Reading a two-helix binder against a SnoaL-like domain, one mutation at a time

Target, a SnoaL-like domain-containing protein from Pseudomonadota: MALFEKLVKSLESNTADDYLELLHPEYVFVRHQSGEEVAKEAWSATVTGMFNAMAEGKLSWSDTRCLYENDDILVYHNIGTFPDGTKESIIAVHTLRDGKIIRTESGATPLNL
Starting binder, a 70-residue minibinder: GSSSSSPSEDEKRELRRLRLFLLFPLDALEKNPEDSPDSAKLRKAFQYHLDYYLEFAKKHGFSEEEIFSF

The predicted pose of the binder on its target:
Amino acid sequence: MALFEKLVKSLESNTADDYLELLHPEYVFVRHQSGEEVAKEAWSATVTGMFNAMAEGKLSWSDTRCLYENDDILVYHNIGTFPDGTKESIIAVHTLRDGKIIRTESGATPLNL
Amino acid sequence: GSSSSSPSEDEKRELRRLRLFLLFPLDALEKNPEDSPDSAKLRKAFQYHLDYYLEFAKKHGFSEEEIFSF
């Protein structure tokens, strides 16, 4: 199963476990504005809360599409609808290592609709 | 503000994102039993996100109302 398919399937789960399993032990999330790296444990706490919000209908993902994937990189698009009612069009670039995501860089465009 | 510029639209957007990044782990921590083994890890992660949020807000001149009204 391609990593994109695993990622999409993990977002349909009730818990963060399947998603977190896709992350490399040395994973970092790159903050949009500063370029500062968020360590895996800090990012995992955020993701745990995101899955709680998804289960409560306060966070949802739509229009999820793979733009490019090979052994080294996964690029995808989706639209996030967030608990504060805002929407964003998101392009995420995942750097891959050993079949796991080791780094995520992303850009988000607000959708004022 | 006074002699300093008000936060830009990009900075306001980033503050909102950083707020989400700290509110999600706060929810996870509040739903975790206080004496569980995972509570210490969640508390540390929440504190990291809170410190980052506050540092960003102070650096860019956000008011206390903007920082704490969520």

The site on the target mixes three kinds of surface. Helical residues, from E41 to A53 plus E56, give a small-residue floor (A42, A45, T46, T48, G49, A53) with acidic E41 and E56 towards its ends. Strands add R31, E36, V38, F82, T86 and E88, and loops add H32, Q33, S34, P83 and D84. Much of the rim is therefore acidic, with R31 as a positive exception.

The binder meets this surface with two helices. On helix 1, F21, F24, P25 and A28 face the floor, L20 reaches the target's F82, and R16, R17 and K31 pair with acidic residues. On helix 2, K41 and L42 lie near the target's E41 and A45, while Y48, H49 and Y52 cover A42, R31, S34 and E36. Each variant below is compared with the incumbent, the best design so far. The structures are computed models, and every change in binding is a prediction, not a measurement.

Would the R16K variant bind the target less well than the incumbent? No, it is predicted to bind about as well, so the starting design stays the incumbent. R16, on helix 1, forms salt bridges with the target's D84 and E88 and a hydrogen bond to T86. K16 holds no steady contact in the model. Lysine keeps the positive charge, which may be enough beside two acidic residues.

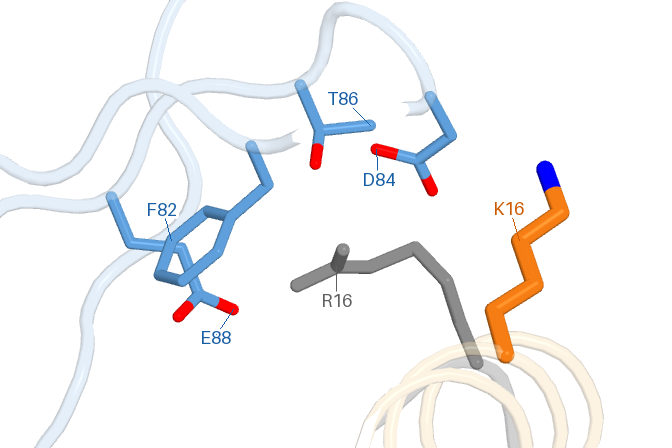
Close-up of R16K, with the old side chain in gray, the new one in orange and the target's F82, D84, T86 and E88 in blue. The close-ups each come from a single predicted structure, whose polar contacts are dashed; the discussion ignores those that don't recur across predictions.

True or false: F21L makes the binder a weaker binder of the target. False; it is predicted to become a stronger one, and it is the new incumbent. F21, in the middle of helix 1, rests against the target's F29 and W43, and its backbone hydrogen-bonds to T46. L21 keeps only the contact with W43. The contact list gets shorter, so it doesn't explain the gain; perhaps a smaller nonpolar side chain simply fits better here.

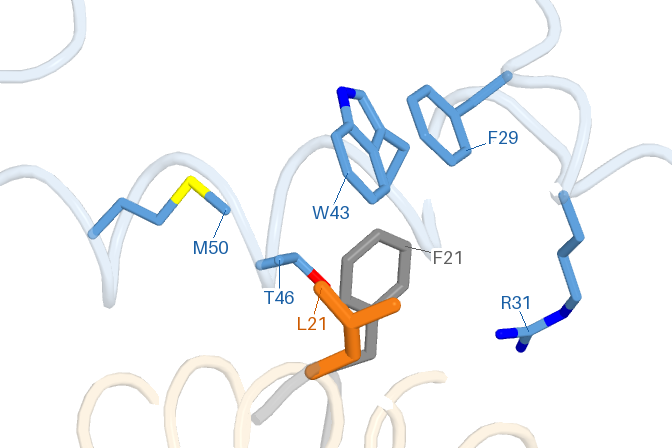
Close-up of F21L, with the target's F29, R31, W43, T46 and M50.

Describe how the D10A/L21D variant binds the target compared with the incumbent. It is expected to bind more weakly, and the incumbent stays. D10, near the start of helix 1, has no steady contact, and A10 only grazes the target's Q33. At position 21, the leucine's contact with W43 gives way to a salt bridge from D21 to R31 and a backbone hydrogen bond to T46. Those new polar contacts don't rescue the variant, perhaps because a charged side chain replaces a nonpolar one beside W43. The two mutations came together, so the loss can't be assigned to either.

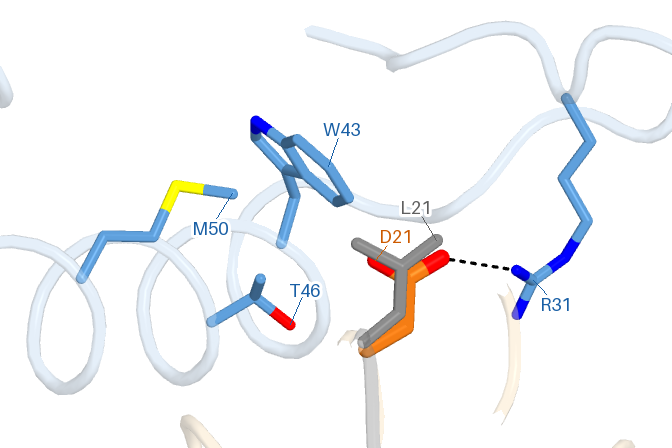
Close-up of L21D, with the target's R31, W43, T46 and M50.

Would the L20N variant bind the target less well than the incumbent? Yes, less well, by prediction, and it is not carried forward. L20, on helix 1, sits against the target's F82, P83 and D84. N20 makes only light contact with F82, D84 and T86. Asparagine is polar, so it is likely a poorer partner for the aromatic F82 than leucine is.

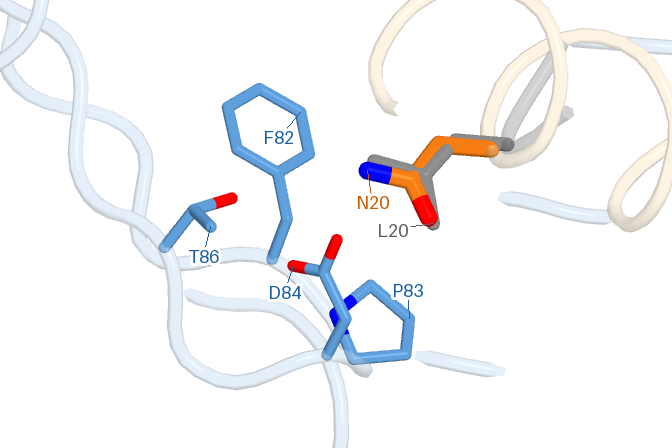
Close-up of L20N, with the target's F82, P83, D84 and T86.

True or false: E9Q makes the binder a weaker binder of the target. False; its predicted binding hardly shifts, and the incumbent stays. Position 9, early in helix 1, has no steady contact with the target before or after. The mutation removes a negative charge, but seemingly too far from the target to matter much. L20's contact with D84 drops out of the model, with no visible cost.

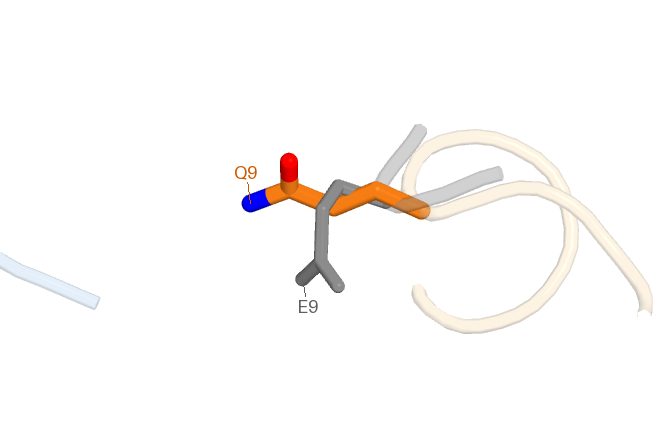
Close-up of E9Q, where no target residue is close enough to be drawn.

Describe how the K44R/S63T variant binds the target compared with the incumbent. It is predicted to bind more tightly, and it becomes the new incumbent. K44, on helix 2, has no steady contact, whereas R44 forms a salt bridge with the target's E41. Position 63 lies in a loop and touches nothing on the target either way. Nearby, the binder's H49 gains a contact with the target's A42, while the binder's A45 loses one. The new pairing of opposite charges is a plausible source of the gain, but the mutations weren't tested apart.

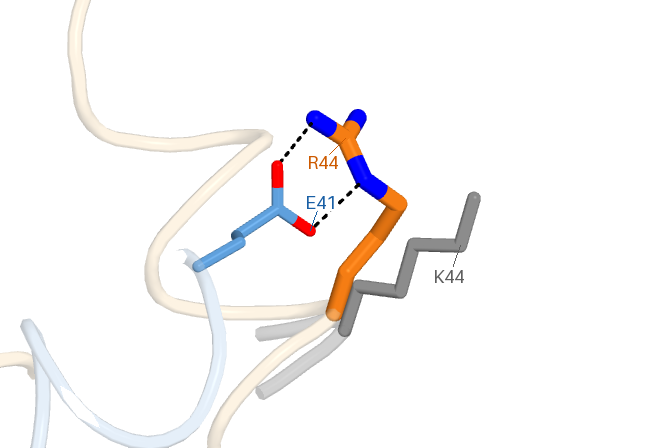
Close-up of K44R, with the target's E41.

Would the P25A variant bind the target less well than the incumbent? No, it would bind better, according to the prediction, and it takes over as the incumbent. P25, on helix 1, touches the target's A45 and T46; A25 keeps only A45. Around it, L21 moves its contact from W43 to T46, R16 gains one with D84, and Y52 gains one with E36. A smaller side chain may let its neighbors settle closer to the target.

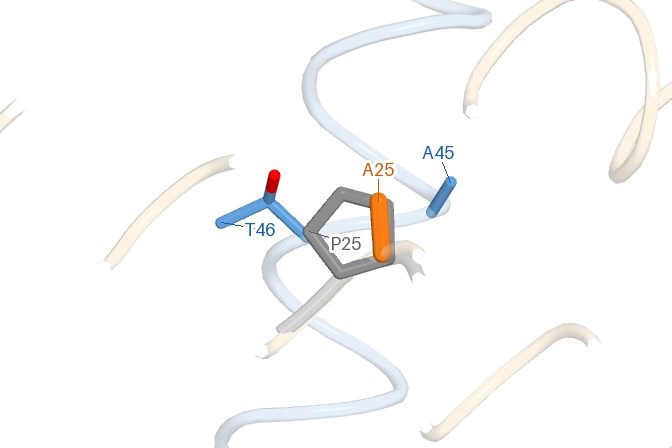
Close-up of P25A, with the target's A45 and T46.

True or false: R44K/Y52M makes the binder a weaker binder of the target. True; it is predicted to become much weaker, so the incumbent stays. Y52, on helix 2, lies against the target's R31 and E36 and hydrogen-bonds to S34 and E36. M52 keeps only the contact with E36. K44 loses the salt bridge to the target's E41, and R16 loses its contacts with D84 and T86. Methionine is nonpolar and can't replace tyrosine's hydrogen bonds, which may account for part of the drop, though the pair leaves each share unknown.

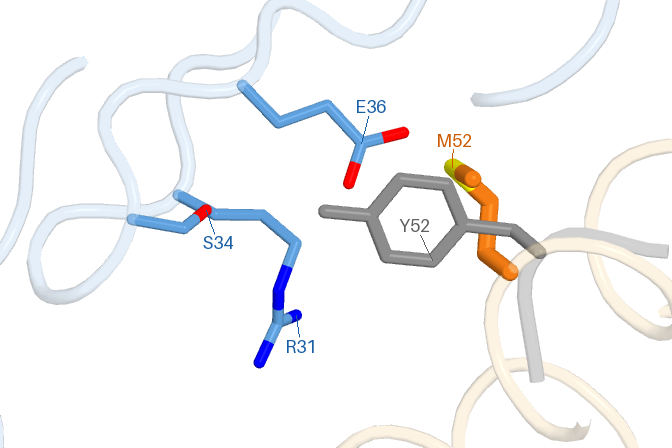
Close-up of Y52M, with the target's R31, S34 and E36.

Describe how the Y52D variant binds the target compared with the incumbent. It is predicted to bind far more weakly, and it is set aside. This time position 52 changes alone. D52 forms a salt bridge with the target's R31, but it also brings a negative charge close to the negative E36, and the hydrogen bonds to S34 and E36 are gone. Y48 loses its hydrogen bond to R31 as well. The likely lesson is that one good charge pair doesn't make up for the lost aromatic ring and the new repulsion.

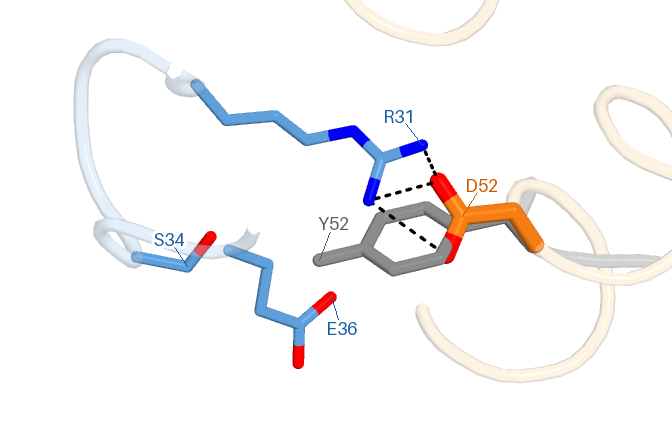
Close-up of Y52D, with the target's R31, S34 and E36.

Would the R13V/A25L variant bind the target less well than the incumbent? Yes, much less well, by prediction, and the incumbent stays. R13, on helix 1, only grazes the target's P110, while V13 sits firmly against it. L25 touches both A45 and T46 of the target, where A25 touches A45 alone. So both mutated positions gain contact, yet the L21 backbone hydrogen bond to T46 disappears, as do the contacts of R16 and L20 with D84. Leucine's extra bulk at position 25 may push neighbors out of place, but R13V could share the blame.

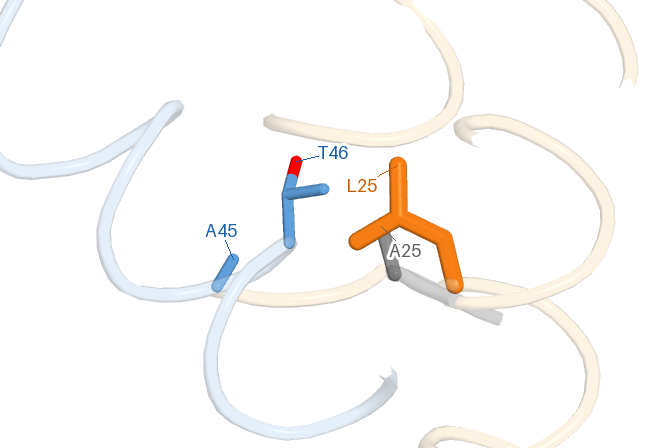
Close-up of A25L, with the target's A45 and T46.

True or false: K31Y/Y48W makes the binder a weaker binder of the target. True; the prediction makes it far weaker, and it is not kept. In the incumbent, K31 on helix 1 forms a salt bridge with the target's E56 and touches N52, and Y48 on helix 2 hydrogen-bonds to R31 and rests on A42. The variant has no reliably modelled position on the target, so its new contacts can't be read. K31Y removes the positive charge facing E56 and Y48W adds bulk over small A42; either could hurt, and nothing here separates them.

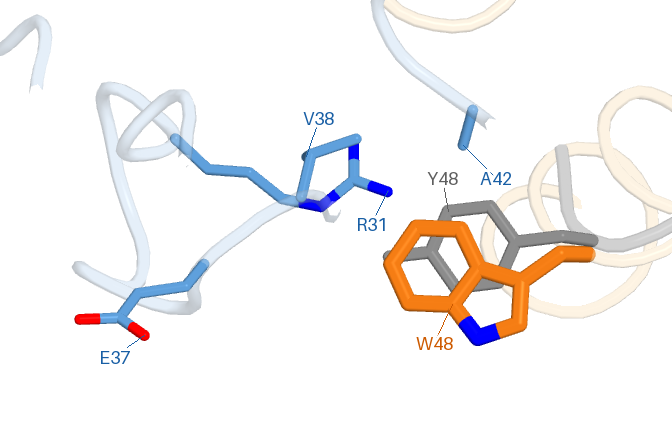
Close-up of Y48W, with the variant laid onto the earlier design's pose and the target's R31, E37, V38 and A42.

Describe how the A25R/H49N variant binds the target compared with the incumbent. It is predicted to bind far more weakly, and the incumbent remains. A25 sits against the target's A45. H49, on helix 2, rests on A42 and hydrogen-bonds to that residue's backbone and to T46. Again the model gives no trustworthy placement for the variant, so there are no new contacts to compare. A large charged arginine seems ill suited to a spot beside a small alanine, but the change at H49 may matter just as much.

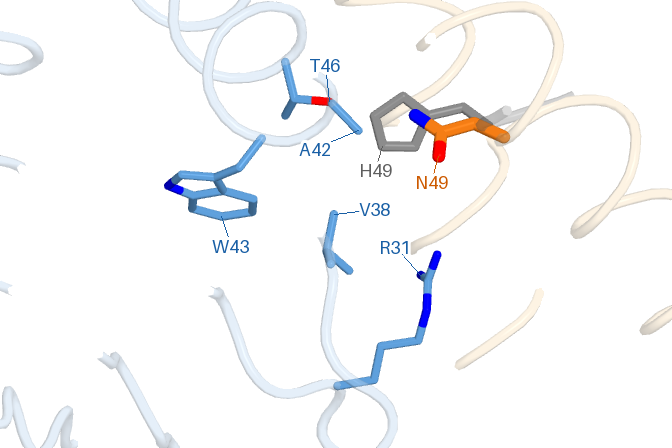
Close-up of H49N, with the variant laid onto the earlier design's pose and the target's R31, V38, A42, W43 and T46.

Would the R13L/Y48Q variant bind the target less well than the incumbent? Yes, it is expected to bind less well, and it is dropped. L13 settles against the target's P110, which R13 only grazes. Q48 makes just faint contact with R31, A39 and A42, and the hydrogen bond from position 48 to R31 is lost, although H49 gains one to R31. Glutamine has no aromatic ring to cover A42, a possible reason for the loss, but the two mutations can't be judged separately.

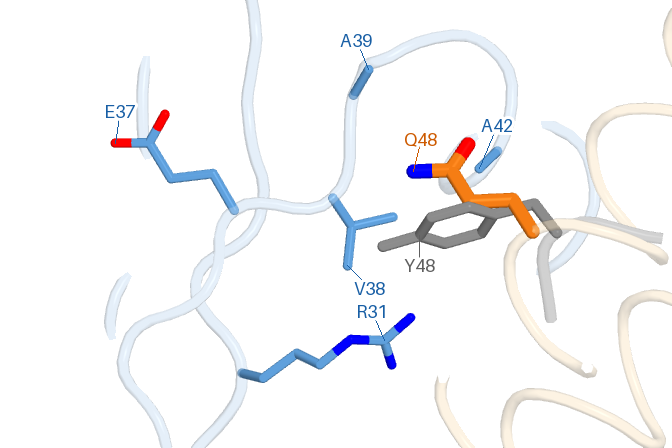
Close-up of Y48Q, with the target's R31, E37, V38, A39 and A42.

True or false: F56Y makes the binder a weaker binder of the target. False; its predicted binding stays about level, and the incumbent stays too. F56, late in helix 2, has no steady contact, and Y56 only brushes the target's Q33. D10 gains a backbone hydrogen bond to Q33 while Y52 loses its hydrogen bond to S34. These small changes may roughly cancel.

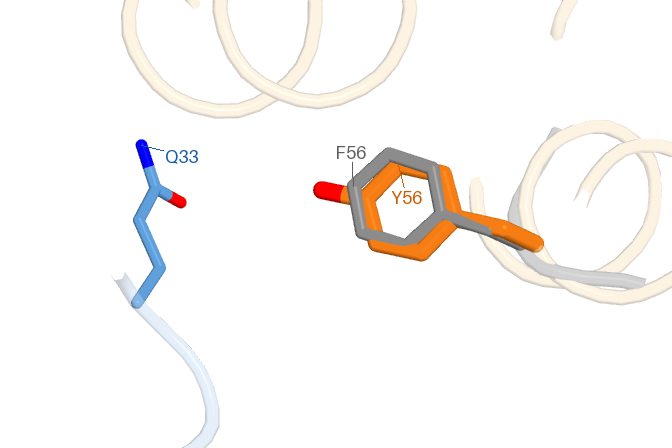
Close-up of F56Y, with the target's Q33.

Describe how the D35S variant binds the target compared with the incumbent. It is predicted to bind just as the incumbent does, so nothing is carried forward. Position 35 is in the loop between the helices and has no steady contact with the target as aspartate or as serine. Losing a negative charge there appears to have little effect.

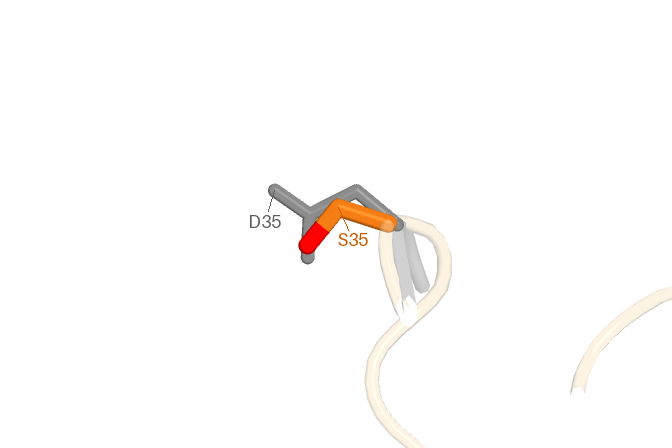
Close-up of D35S, where no target residue is close enough to be drawn.

Would the L20F variant bind the target less well than the incumbent? No, about as well, by prediction, and the incumbent stays. L20 touches the target's F82 and D84; F20 touches both and P83 too. Meanwhile R16 loses its contacts with D84 and T86. Both side chains are nonpolar and suit F82, which may be why the exchange comes out even.

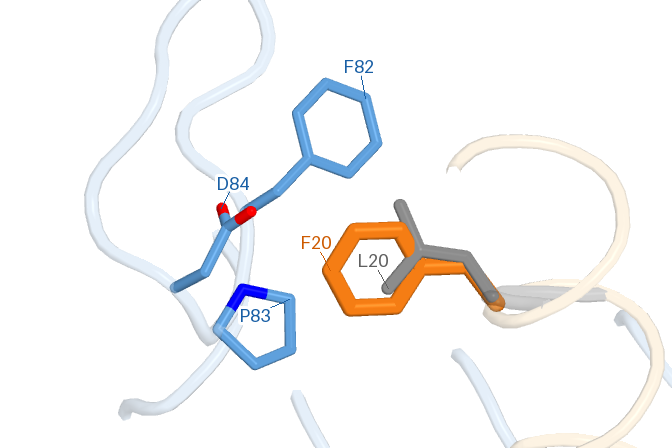
Close-up of L20F, with the target's F82, P83 and D84.

True or false: A28G makes the binder a weaker binder of the target. True; it is predicted to become weaker, and the incumbent stays. A28, on helix 1, rests against the target's T48. G28 has only faint contact with T48, G49 and N52. Glycine has no side chain to fill the space, which probably costs some contact, and a new contact between L18 and R31 doesn't make up for it.

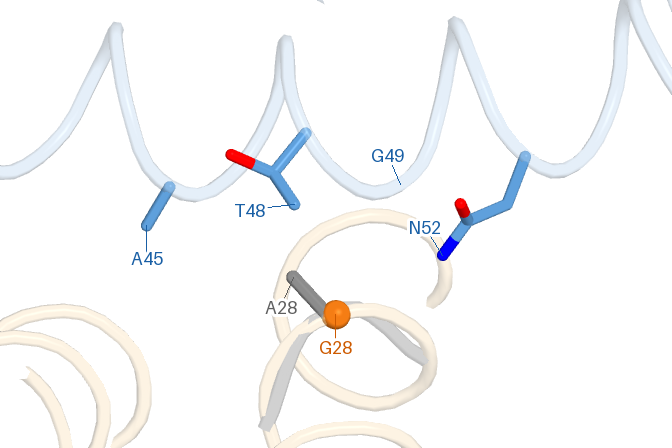
Close-up of A28G, with the target's A45, T48, G49 and N52.

Describe how the K41Q variant binds the target compared with the incumbent. It is expected to bind about equally well, and the incumbent is unchanged. The binder's K41, at the start of helix 2, lies against the target's E41, and Q41 does the same. The positive charge seems to add little at this position, where the model shows contact but no salt bridge.

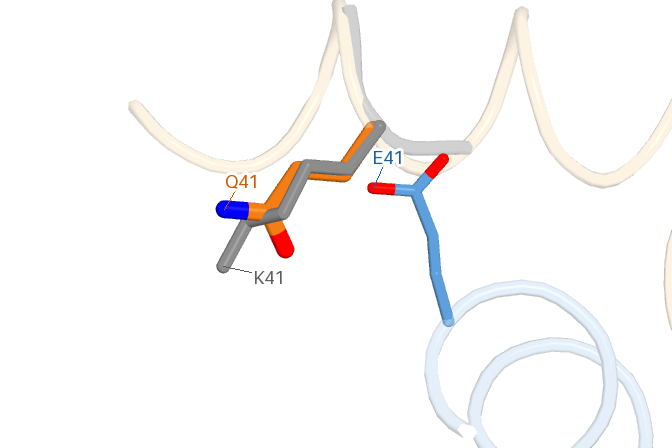
Close-up of K41Q, with the target's E41.

The overall best is therefore the variant that carries F21L, P25A, K44R and S63T together. It is predicted to bind far more strongly than the starting design.

Final binder: GSSSSSPSEDEKRELRRLRLLLLFALDALEKNPEDSPDSAKLRRAFQYHLDYYLEFAKKHGFTEEEIFSF

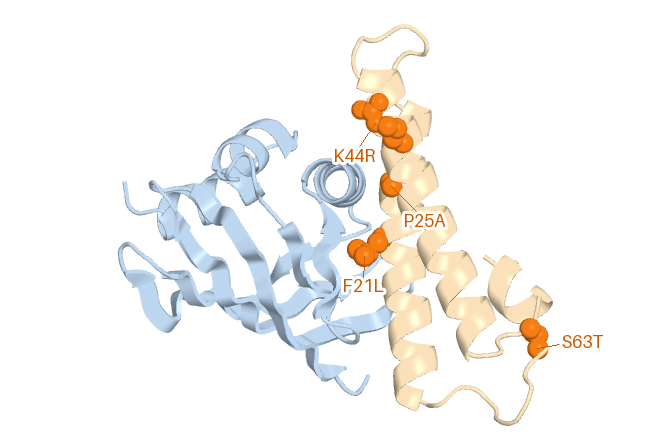
The whole final complex, with the target in pale blue, the binder in pale orange and the side chains that differ from the start as orange spheres.

What does this target want from a binder? The predictions favor a close-fitting, mostly nonpolar face on helix 1. Position 20 wants a nonpolar side chain against F82: leucine and phenylalanine come out level, and asparagine is weaker. Position 21 favors leucine over phenylalanine; aspartate looks poor there, though it was tried only alongside D10A. Position 25 favors small alanine over proline, and both variants with something larger there do far worse, each with a second mutation. Position 28 needs at least alanine's methyl group, since glycine is weaker.

On helix 2, Y52 is the clearest anchor. It meets R31, S34 and E36 with both a ring and hydrogen bonds, and aspartate alone in its place is predicted to cost a great deal. Y48 and H49 are best left as they are, but more cautiously, because they changed only in pairs.

Around the acidic rim, positive side chains are a sensible choice, such as K31 by E56 and R44 by the target's E41, though neither was tested alone. The exact group matters less at positions 16 and 41, where lysine and glutamine, respectively, do about as well as the original. Avoid placing negative charge near E36, and don't count on a new salt bridge, or a longer list of contacts, to make up for a lost good fit. Positions away from the target, such as 9 and 35, tolerate change but offer little to gain.